# Mutating a minibinder against a bacterial universal stress protein

The target is a bacterial universal stress protein: MKLMKVLIATDGGKHSEMAIEAVKMLNVAELTEIRIISVVDMSVPLAIDVYAGYLPSTAEIEKAAKENAESIVKAASEKVAEILKGTDVEITNEVLTGSPESCIVETAERMKADLIIVGSHSYNRWERLLLGSVSDSVIHHAPCSVLVVKGHK

The starting minibinder is: SNPPELYLALPPPKPEVIPVDEDQDIDDPKVEKKIEKAVKKLRKKAKKMVKKERKKLEEQGIEPEVSFVVAPEKLPGGKIAVYLTPVFRLRAN

Modelled complex:
């Protein structure tokens, strides 16, 4: 019996939701651990609200982004727990700050993941390999197999 | 409704690192030749793993379409790392 550790990266979008649903395809008898992460990328420019005369601080934006990411991983964990109801699979989650591709690869290395699952944006039906920039970087640097789940619009 | 498309990327072999002059572009014909040679080496290194994984998928009733995704990445110090990743598009019967 092979012991399998799986890392799932999610941003809460519908493409990431399809990646969560892919857990249904896993052989539960071999599955020991699922870790779910969301990565906060603080390189996004600050929004300025001139109408209100209020400018949120960098600290306020970061706090909101982390709280949103925590809500995302909590919801994803609950969904995975329902899919795996009645199993002894360990489900953990984590919010990370940094570059998404680096966080995913480094977490996979740290936990010795056997599989990474990520979602991808929809493209037209003629694309043979459609990955977002995060998925492209992950497949080339990952220490294990990567399942990319690509939804249609 | 359409089901999602599934792609299984296998762990790539260790990338081939090739030297280039710092002012050379990836599109330079001399650089492209070096990349093509690196790709041939990488395909040989991946051949056994690809064959093994393809057989496993076929035993599960999956007839995968195989592609090789090549990505040159410029490194500091006049180098290019050439990555080759085997990717299976999964289709069930």

Nothing here is measured: every structure and outcome is a computational prediction.

## P4V + Y83W

Binder loop residue P4 rests against target M18 and V149. Y83, on the binder's fourth strand, touches target H140 and H141 and hydrogen-bonds to the latter. Which tag fits P4V + Y83W: better, worse or tie?

Prediction: Worse than the starting design. V4 only grazes the target, and W83 keeps the histidine contacts without the hydrogen bond. Either loss could contribute.

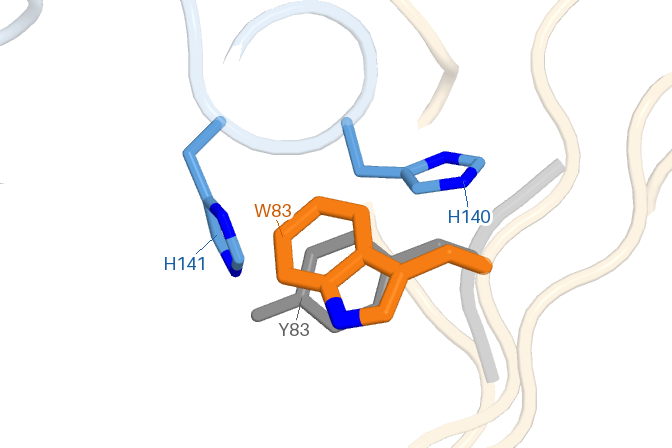
Y83W beside target H140 and H141, with the old side chain gray, the new one orange and target residues blue. Dashes in these pictures mark polar contacts in a single prediction; the text counts only contacts that most of the models share.

## Y83W

This candidate changes only binder Y83, the hydrogen-bond partner of target H141. How would you characterise the binding outcome of Y83W?

Prediction: Impaired binding. W83 still lies against target H140 and H141, but tryptophan lacks tyrosine's hydroxyl, and the missing hydrogen bond is the likely cost.

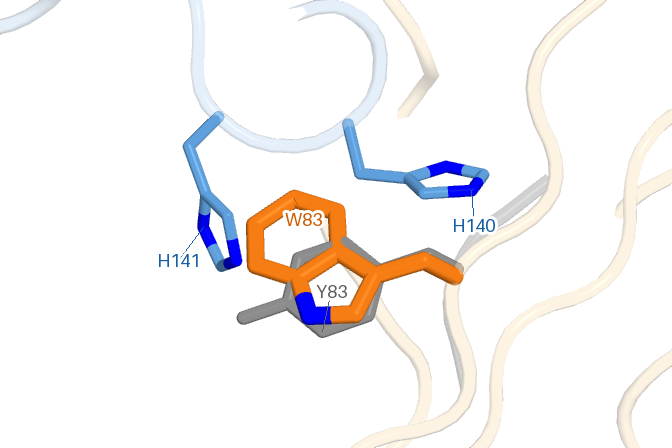
Y83W beside target H140 and H141.

## E5D

E5, on the binder's first strand, makes a backbone hydrogen bond and a salt bridge with target K150 and touches target H152. Is E5D an improvement on the best design so far?

Prediction: No, roughly equal, and it is not kept. The shorter aspartate retains only the backbone bond, while binder P3 gains a backbone hydrogen bond to target H152. That may compensate, or the salt bridge may matter little.

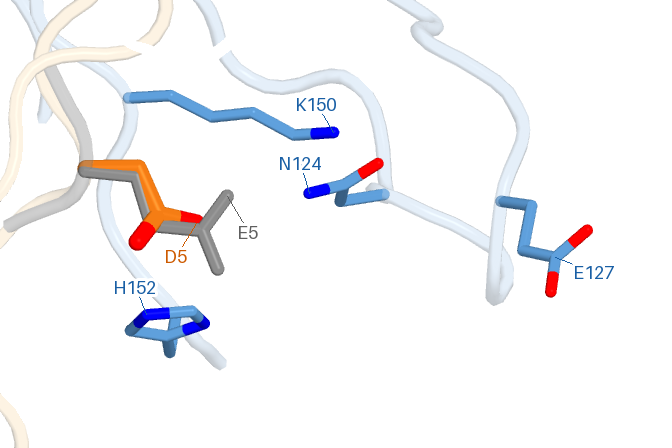
E5D with target N124, E127, K150 and H152.

## E5Q + V69F + V87Q

Binder E5 pairs with target K150, third-strand V69 contacts target L129 and H140, and fourth-strand V87 grazes target I139. True or false: E5Q + V69F + V87Q makes a weaker binder?

Prediction: True, it is expected to be far weaker. The candidate cannot be placed reliably on the target, so there are no new contacts to explain the result or single out a mutation.

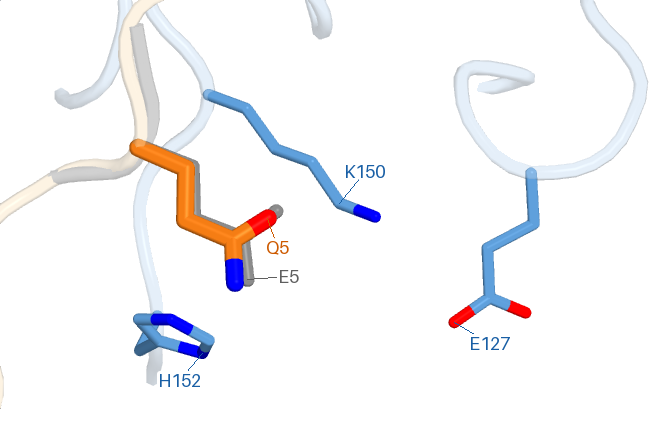
E5Q with target E127, K150 and H152.

## P4D + L6K + L90R

Binder P4 touches target M18 and V149, first-strand L6 sits against target M25 and V149, and fourth-strand L90 brushes target L147. Is there any binding benefit from P4D + L6K + L90R?

Prediction: None. It is a severe liability, and no dependable bound arrangement emerges. Each mutation puts a charge beside nonpolar side chains, a plausible cause because charged groups are costly to pull out of water.

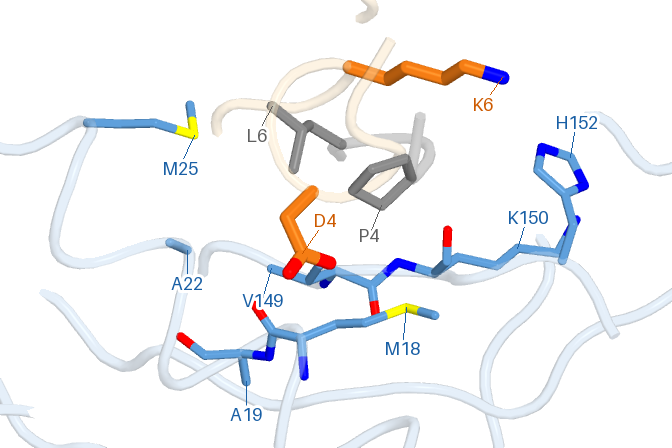
L6K and P4D, laid onto the earlier design's pose, with target M18, A19, A22, M25, V149, K150 and H152.

## N2T + A9M

Binder loop residue N2 touches target H152. First-strand A9 contacts target I139 and shares a backbone hydrogen bond with target V146. Does N2T + A9M weaken or strengthen binding?

Prediction: It weakens the modelled binding. Both positions keep their contacts, M9 adds target L129 and V148, and binder L8 meets target L147. However, binder P12 and V69 lose target H140, and Y83 loses its bond to target H141. Those losses may outweigh the added packing.

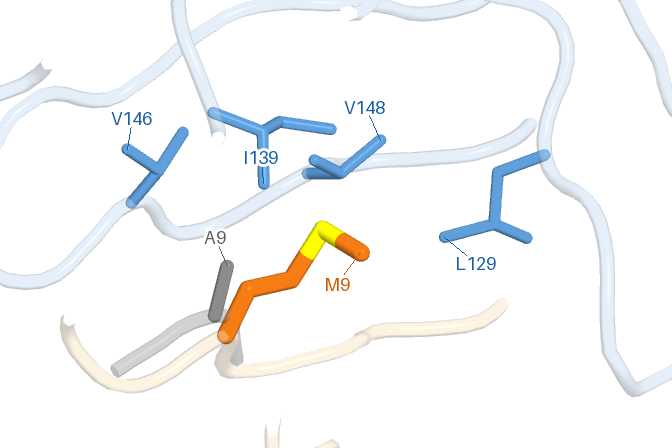
A9M with target L129, I139, V146 and V148.

## E5I + L6Y + A9F

Along the binder's first strand, E5 forms a salt bridge with target K150, L6 touches target M25 and V149, and A9 touches target I139. Would you tag E5I + L6Y + A9F better, worse or tie?

Prediction: Worse. Y6 adds target A22 and L147, F9 adds target V148, and binder P3 and L8 gain contacts too. The salt bridge goes, as does the contact between binder V69 and target H140. More packing does not guarantee improvement, and the contacts do not identify the cause.

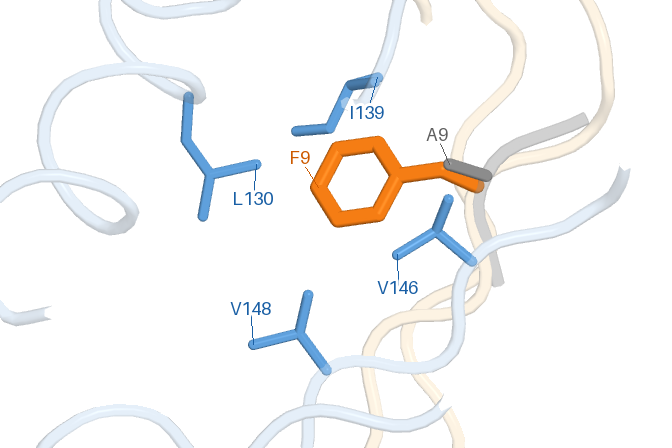
A9F with target L130, I139, V146 and V148.

## E5W + L6M + T85F

Binder E5 meets target K150 and H152, and L6 meets target M25 and V149. Fourth-strand T85 touches target I139 and hydrogen-bonds to target H140. What is the binding outcome of E5W + L6M + T85F?

Prediction: Greatly impaired binding, with no trustworthy placement on the target. Large rings at positions 5 and 85 might crowd the interface, but no mutation is isolated.

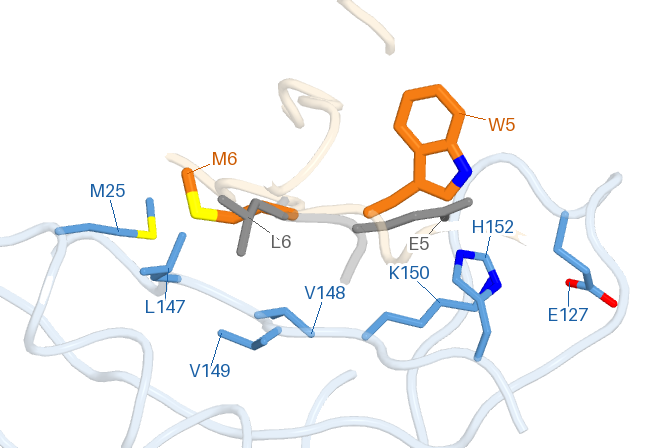
L6M and E5W, laid onto the earlier design's pose, with target M25, E127, L147 to K150, and H152.

## L6S + V87Y

Binder L6 covers target M25 and V149, while V87 just reaches target I139. Would you expect L6S + V87Y to improve on the best design so far?

Prediction: No, it is a large step backward, and the binder's position becomes uncertain. Small, polar serine may leave the hydrophobic patch uncovered, or tyrosine may be too bulky at position 87.

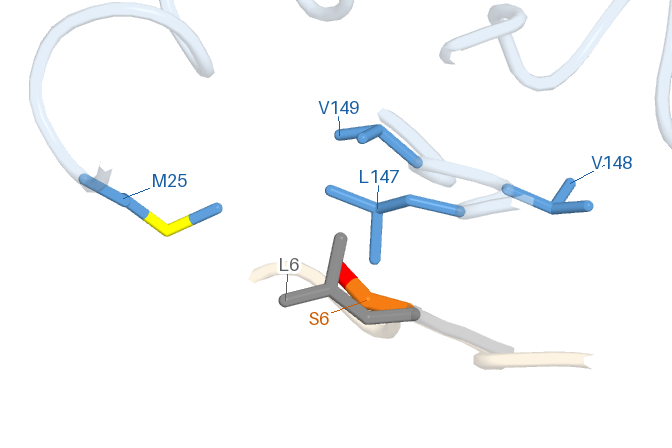
L6S with target M25, L147, V148 and V149.

## E5M + P11H

Binder E5 has its salt bridge to target K150, and P11, in the loop after the first strand, lies against target C144 and S145. True or false: E5M + P11H weakens binding?

Prediction: True, computed binding is weaker. M5 cannot form the salt bridge, although binder P3 gains a bond to target H152. Binder H11 touches target P143 and C144 and hydrogen-bonds to the P143 backbone, while binder P12 loses target H140. A disturbed loop or the lost charge could be responsible.

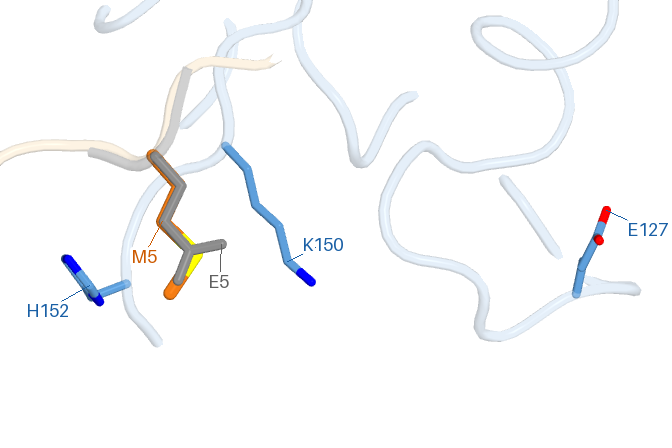
E5M with target E127, K150 and H152.

## A9L + Y83W

The best design so far is still the starting one, where A9 touches target I139 and Y83 engages target H140 and H141. Does A9L + Y83W bring any binding benefit?

Prediction: Yes, a predicted benefit, and both mutations are carried forward. L9 adds target V148 and keeps its backbone bond to target V146. Binder P3 bonds to target H152, and L8 meets target L147. W83 packs without a hydrogen bond, while V69, A71 and T85 loosen their hold on target H140.

Since Y83W alone is worse, A9L probably supplies the gain. Methionine and phenylalanine also reach target V148, so leucine's shape may fit better, though those candidates carry other mutations.

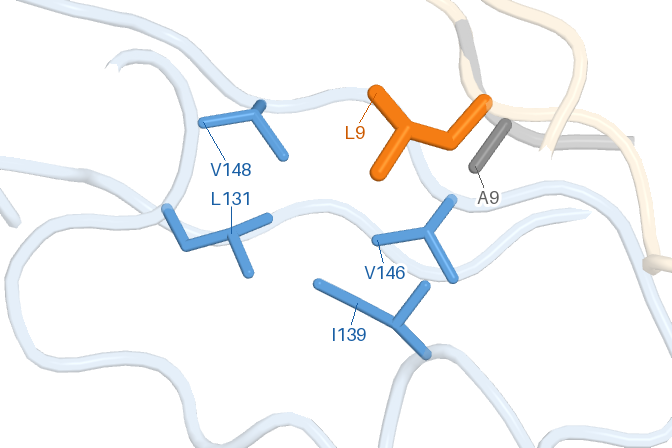
A9L with target L131, I139, V146 and V148.

## L8F + W83V + T85Y

Binder L8, on the first strand, now touches target L147. W83 lies against target H140 and H141, and T85 against target I139. Does L8F + W83V + T85Y strengthen or weaken binding?

Prediction: It greatly weakens the modelled binding. The binder sits differently, with F8 on target L131 and V148, Y85 on target M25, and V83 without a lasting contact. Redistributing this much bulk probably spoils the original fit.

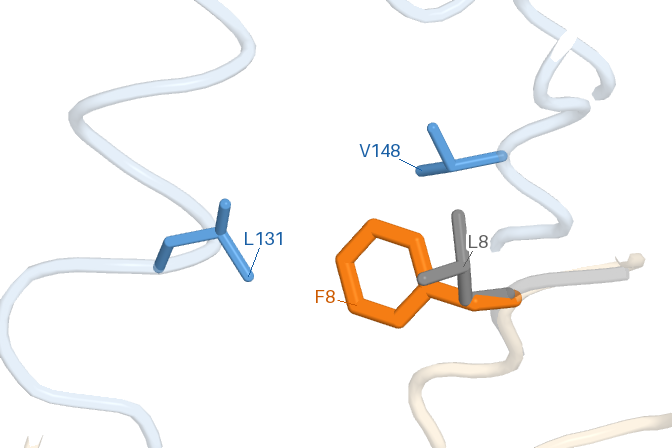
L8F with target L131 and V148, the old binder laid onto the new pose.

## L6Y + D25E + A71S

Binder L6 contacts target M25 and V149, binder loop residue D25 has no consistent target contact, and third-strand A71 skims target H140. Is L6Y + D25E + A71S better, worse or a tie?

Prediction: Better, and all three mutations are kept. Each new residue has essentially its predecessor's contacts, so these do not explain the gain. Tyrosine may cover the hydrophobic patch well, but L6Y also appears in an earlier, worse candidate and cannot take sole credit.

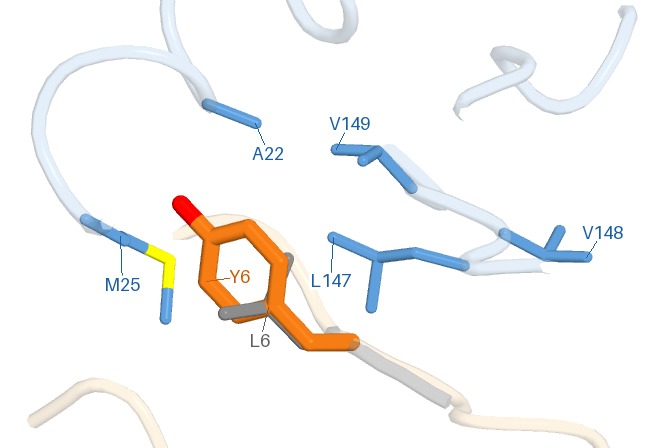
L6Y with target A22, M25, L147, V148 and V149.

## T85V

Binder T85 touches target I139, and valine would swap its hydroxyl for a methyl group. How would you describe binding after T85V?

Prediction: Essentially unchanged binding, so T85 stays. V85 keeps the contact, and binder S71 and W83 gain hydrogen bonds to target H140 without a net benefit. Compact size may matter more here than the hydroxyl.

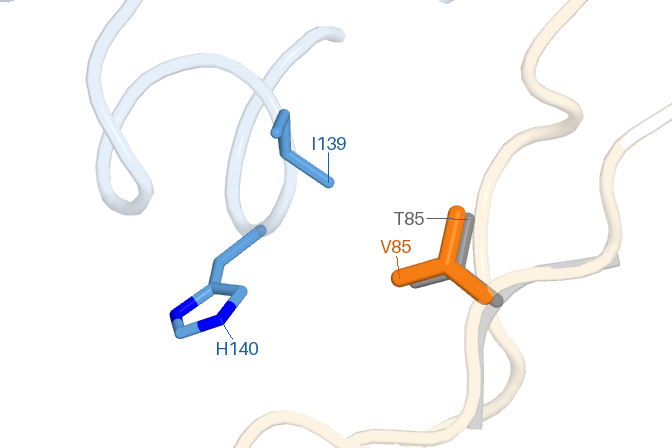
T85V with target I139 and H140.

## Y6W + L9S

Binder Y6 rests on target M25 and V149, and L9 on target I139 and V148. Does Y6W + L9S improve on the best design so far?

Prediction: No, it is a major step backward, with no reliable bound structure. Serine plausibly gives up hydrophobic packing at position 9, and tryptophan may overfill position 6. Their effects cannot be separated.

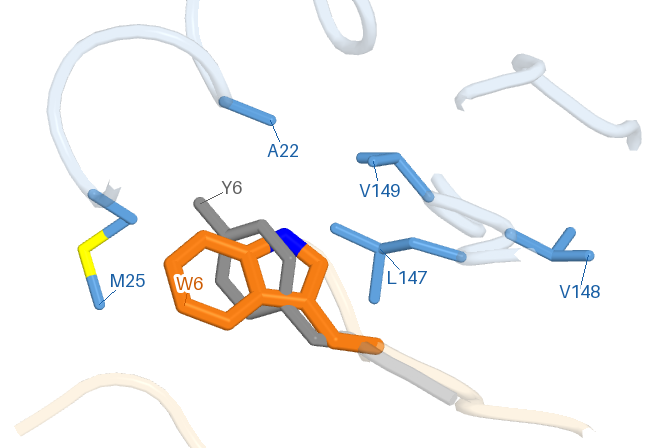
Y6W with target A22, M25, L147, V148 and V149.

## L90W

Binder L90, on the fourth strand, makes only glancing contact with target L147. True or false: L90W makes a weaker binder?

Prediction: False, it is expected to bind more strongly, and the mutation is kept. W90 reaches target M25, where its broad ring probably suits methionine's flexible, nonpolar side chain. This apparently outweighs binder E5 losing target H152 and L9 losing target V148.

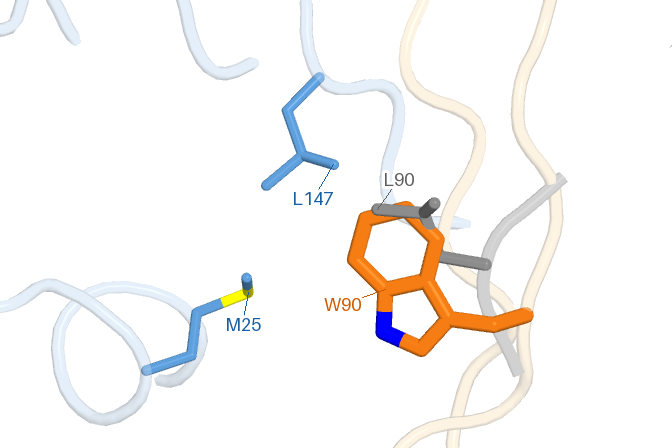
L90W with target M25 and L147.

## P11D

Binder P11 nestles against target C144 and S145. Is there any binding benefit from P11D?

Prediction: None. It is a major liability. D11 keeps only target C144, binder L8 loses target S145, and P12 loses target H140. That last contact also disappears in the candidate containing P11H, suggesting that proline's rigid ring holds this loop in shape.

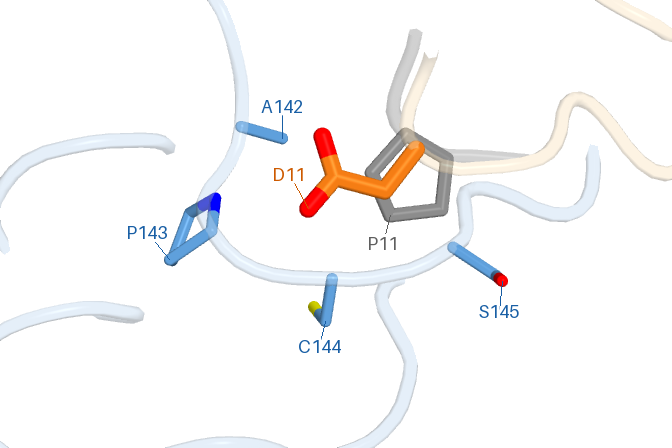
P11D with target A142, P143, C144 and S145.

## E5R

Binder E5 now contacts target K150 only through a backbone hydrogen bond. Does E5R weaken or strengthen binding?

Prediction: It weakens the computed binding, so E5 stays. R5 keeps the backbone bond, leaving the contacts unchanged. Repulsion between arginine and the positively charged target K150 is a plausible reason, consistent with acidic aspartate being tolerated.

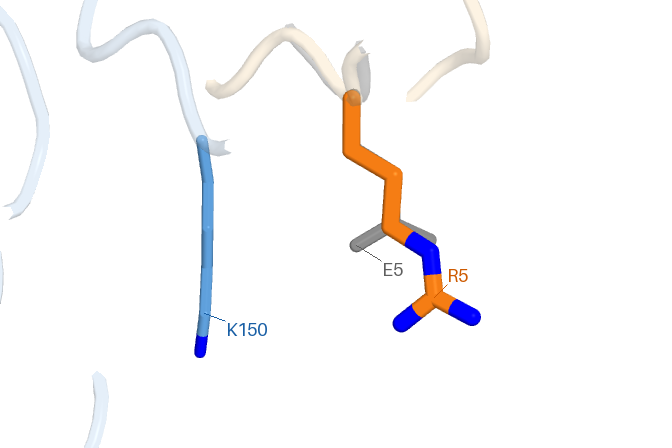
E5R with target K150.

## A9L + Y83W + L6Y + D25E + A71S + L90W

The best design overall carries these mutations and is predicted to be far better than the start, with a confidently modelled interface: SNPPEYYLLLPPPKPEVIPVDEDQEIDDPKVEKKIEKAVKKLRKKAKKMVKKERKKLEEQGIEPEVSFVVSPEKLPGGKIAVWLTPVFRWRAN

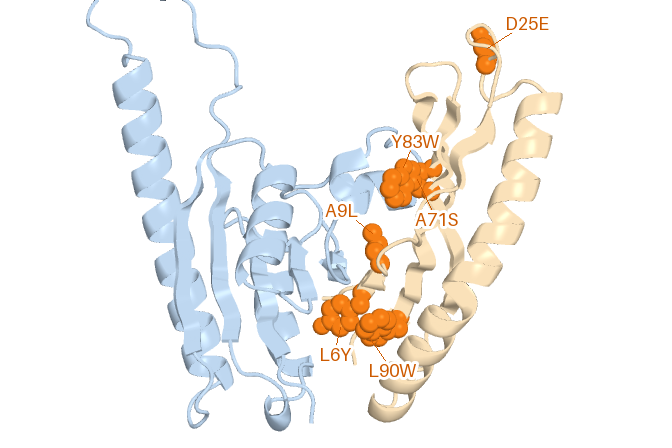
The final complex, with the target pale blue, the binder pale orange and side chains that differ from the start as orange spheres.

## What this target wants from a binder

The predictions favor a first strand whose backbone pairs with the target, joining binder positions 5, 7 and 9 to target K150, V148 and V146. Hydrophobic side chains surround this pairing. In the final model, binder Y6 covers target A22, M25, L147 and V149, Y7 meets target L130 and K150, and L8 meets target S145 and L147. Leucine is favored at position 9, although its modelled partners vary and end up as target W126 and L130. An acidic residue suits position 5.

Beyond that strand, the predictions favor tryptophan at binder position 90 to reach target M25, and proline at 11 against target C144 and S145. An aromatic residue at 83 covers target H140 and H141, though tryptophan is no gain by itself. Compact binder residues at 69, 85 and 87 lie against target L129 and L130.

The clearest things to avoid are aspartate at binder position 11 and arginine at 5. On the less certain evidence of combined mutations, the predictions also disfavor charges at 4 and 6, serine at 6 or 9, and large rings at 69, 85 or 87.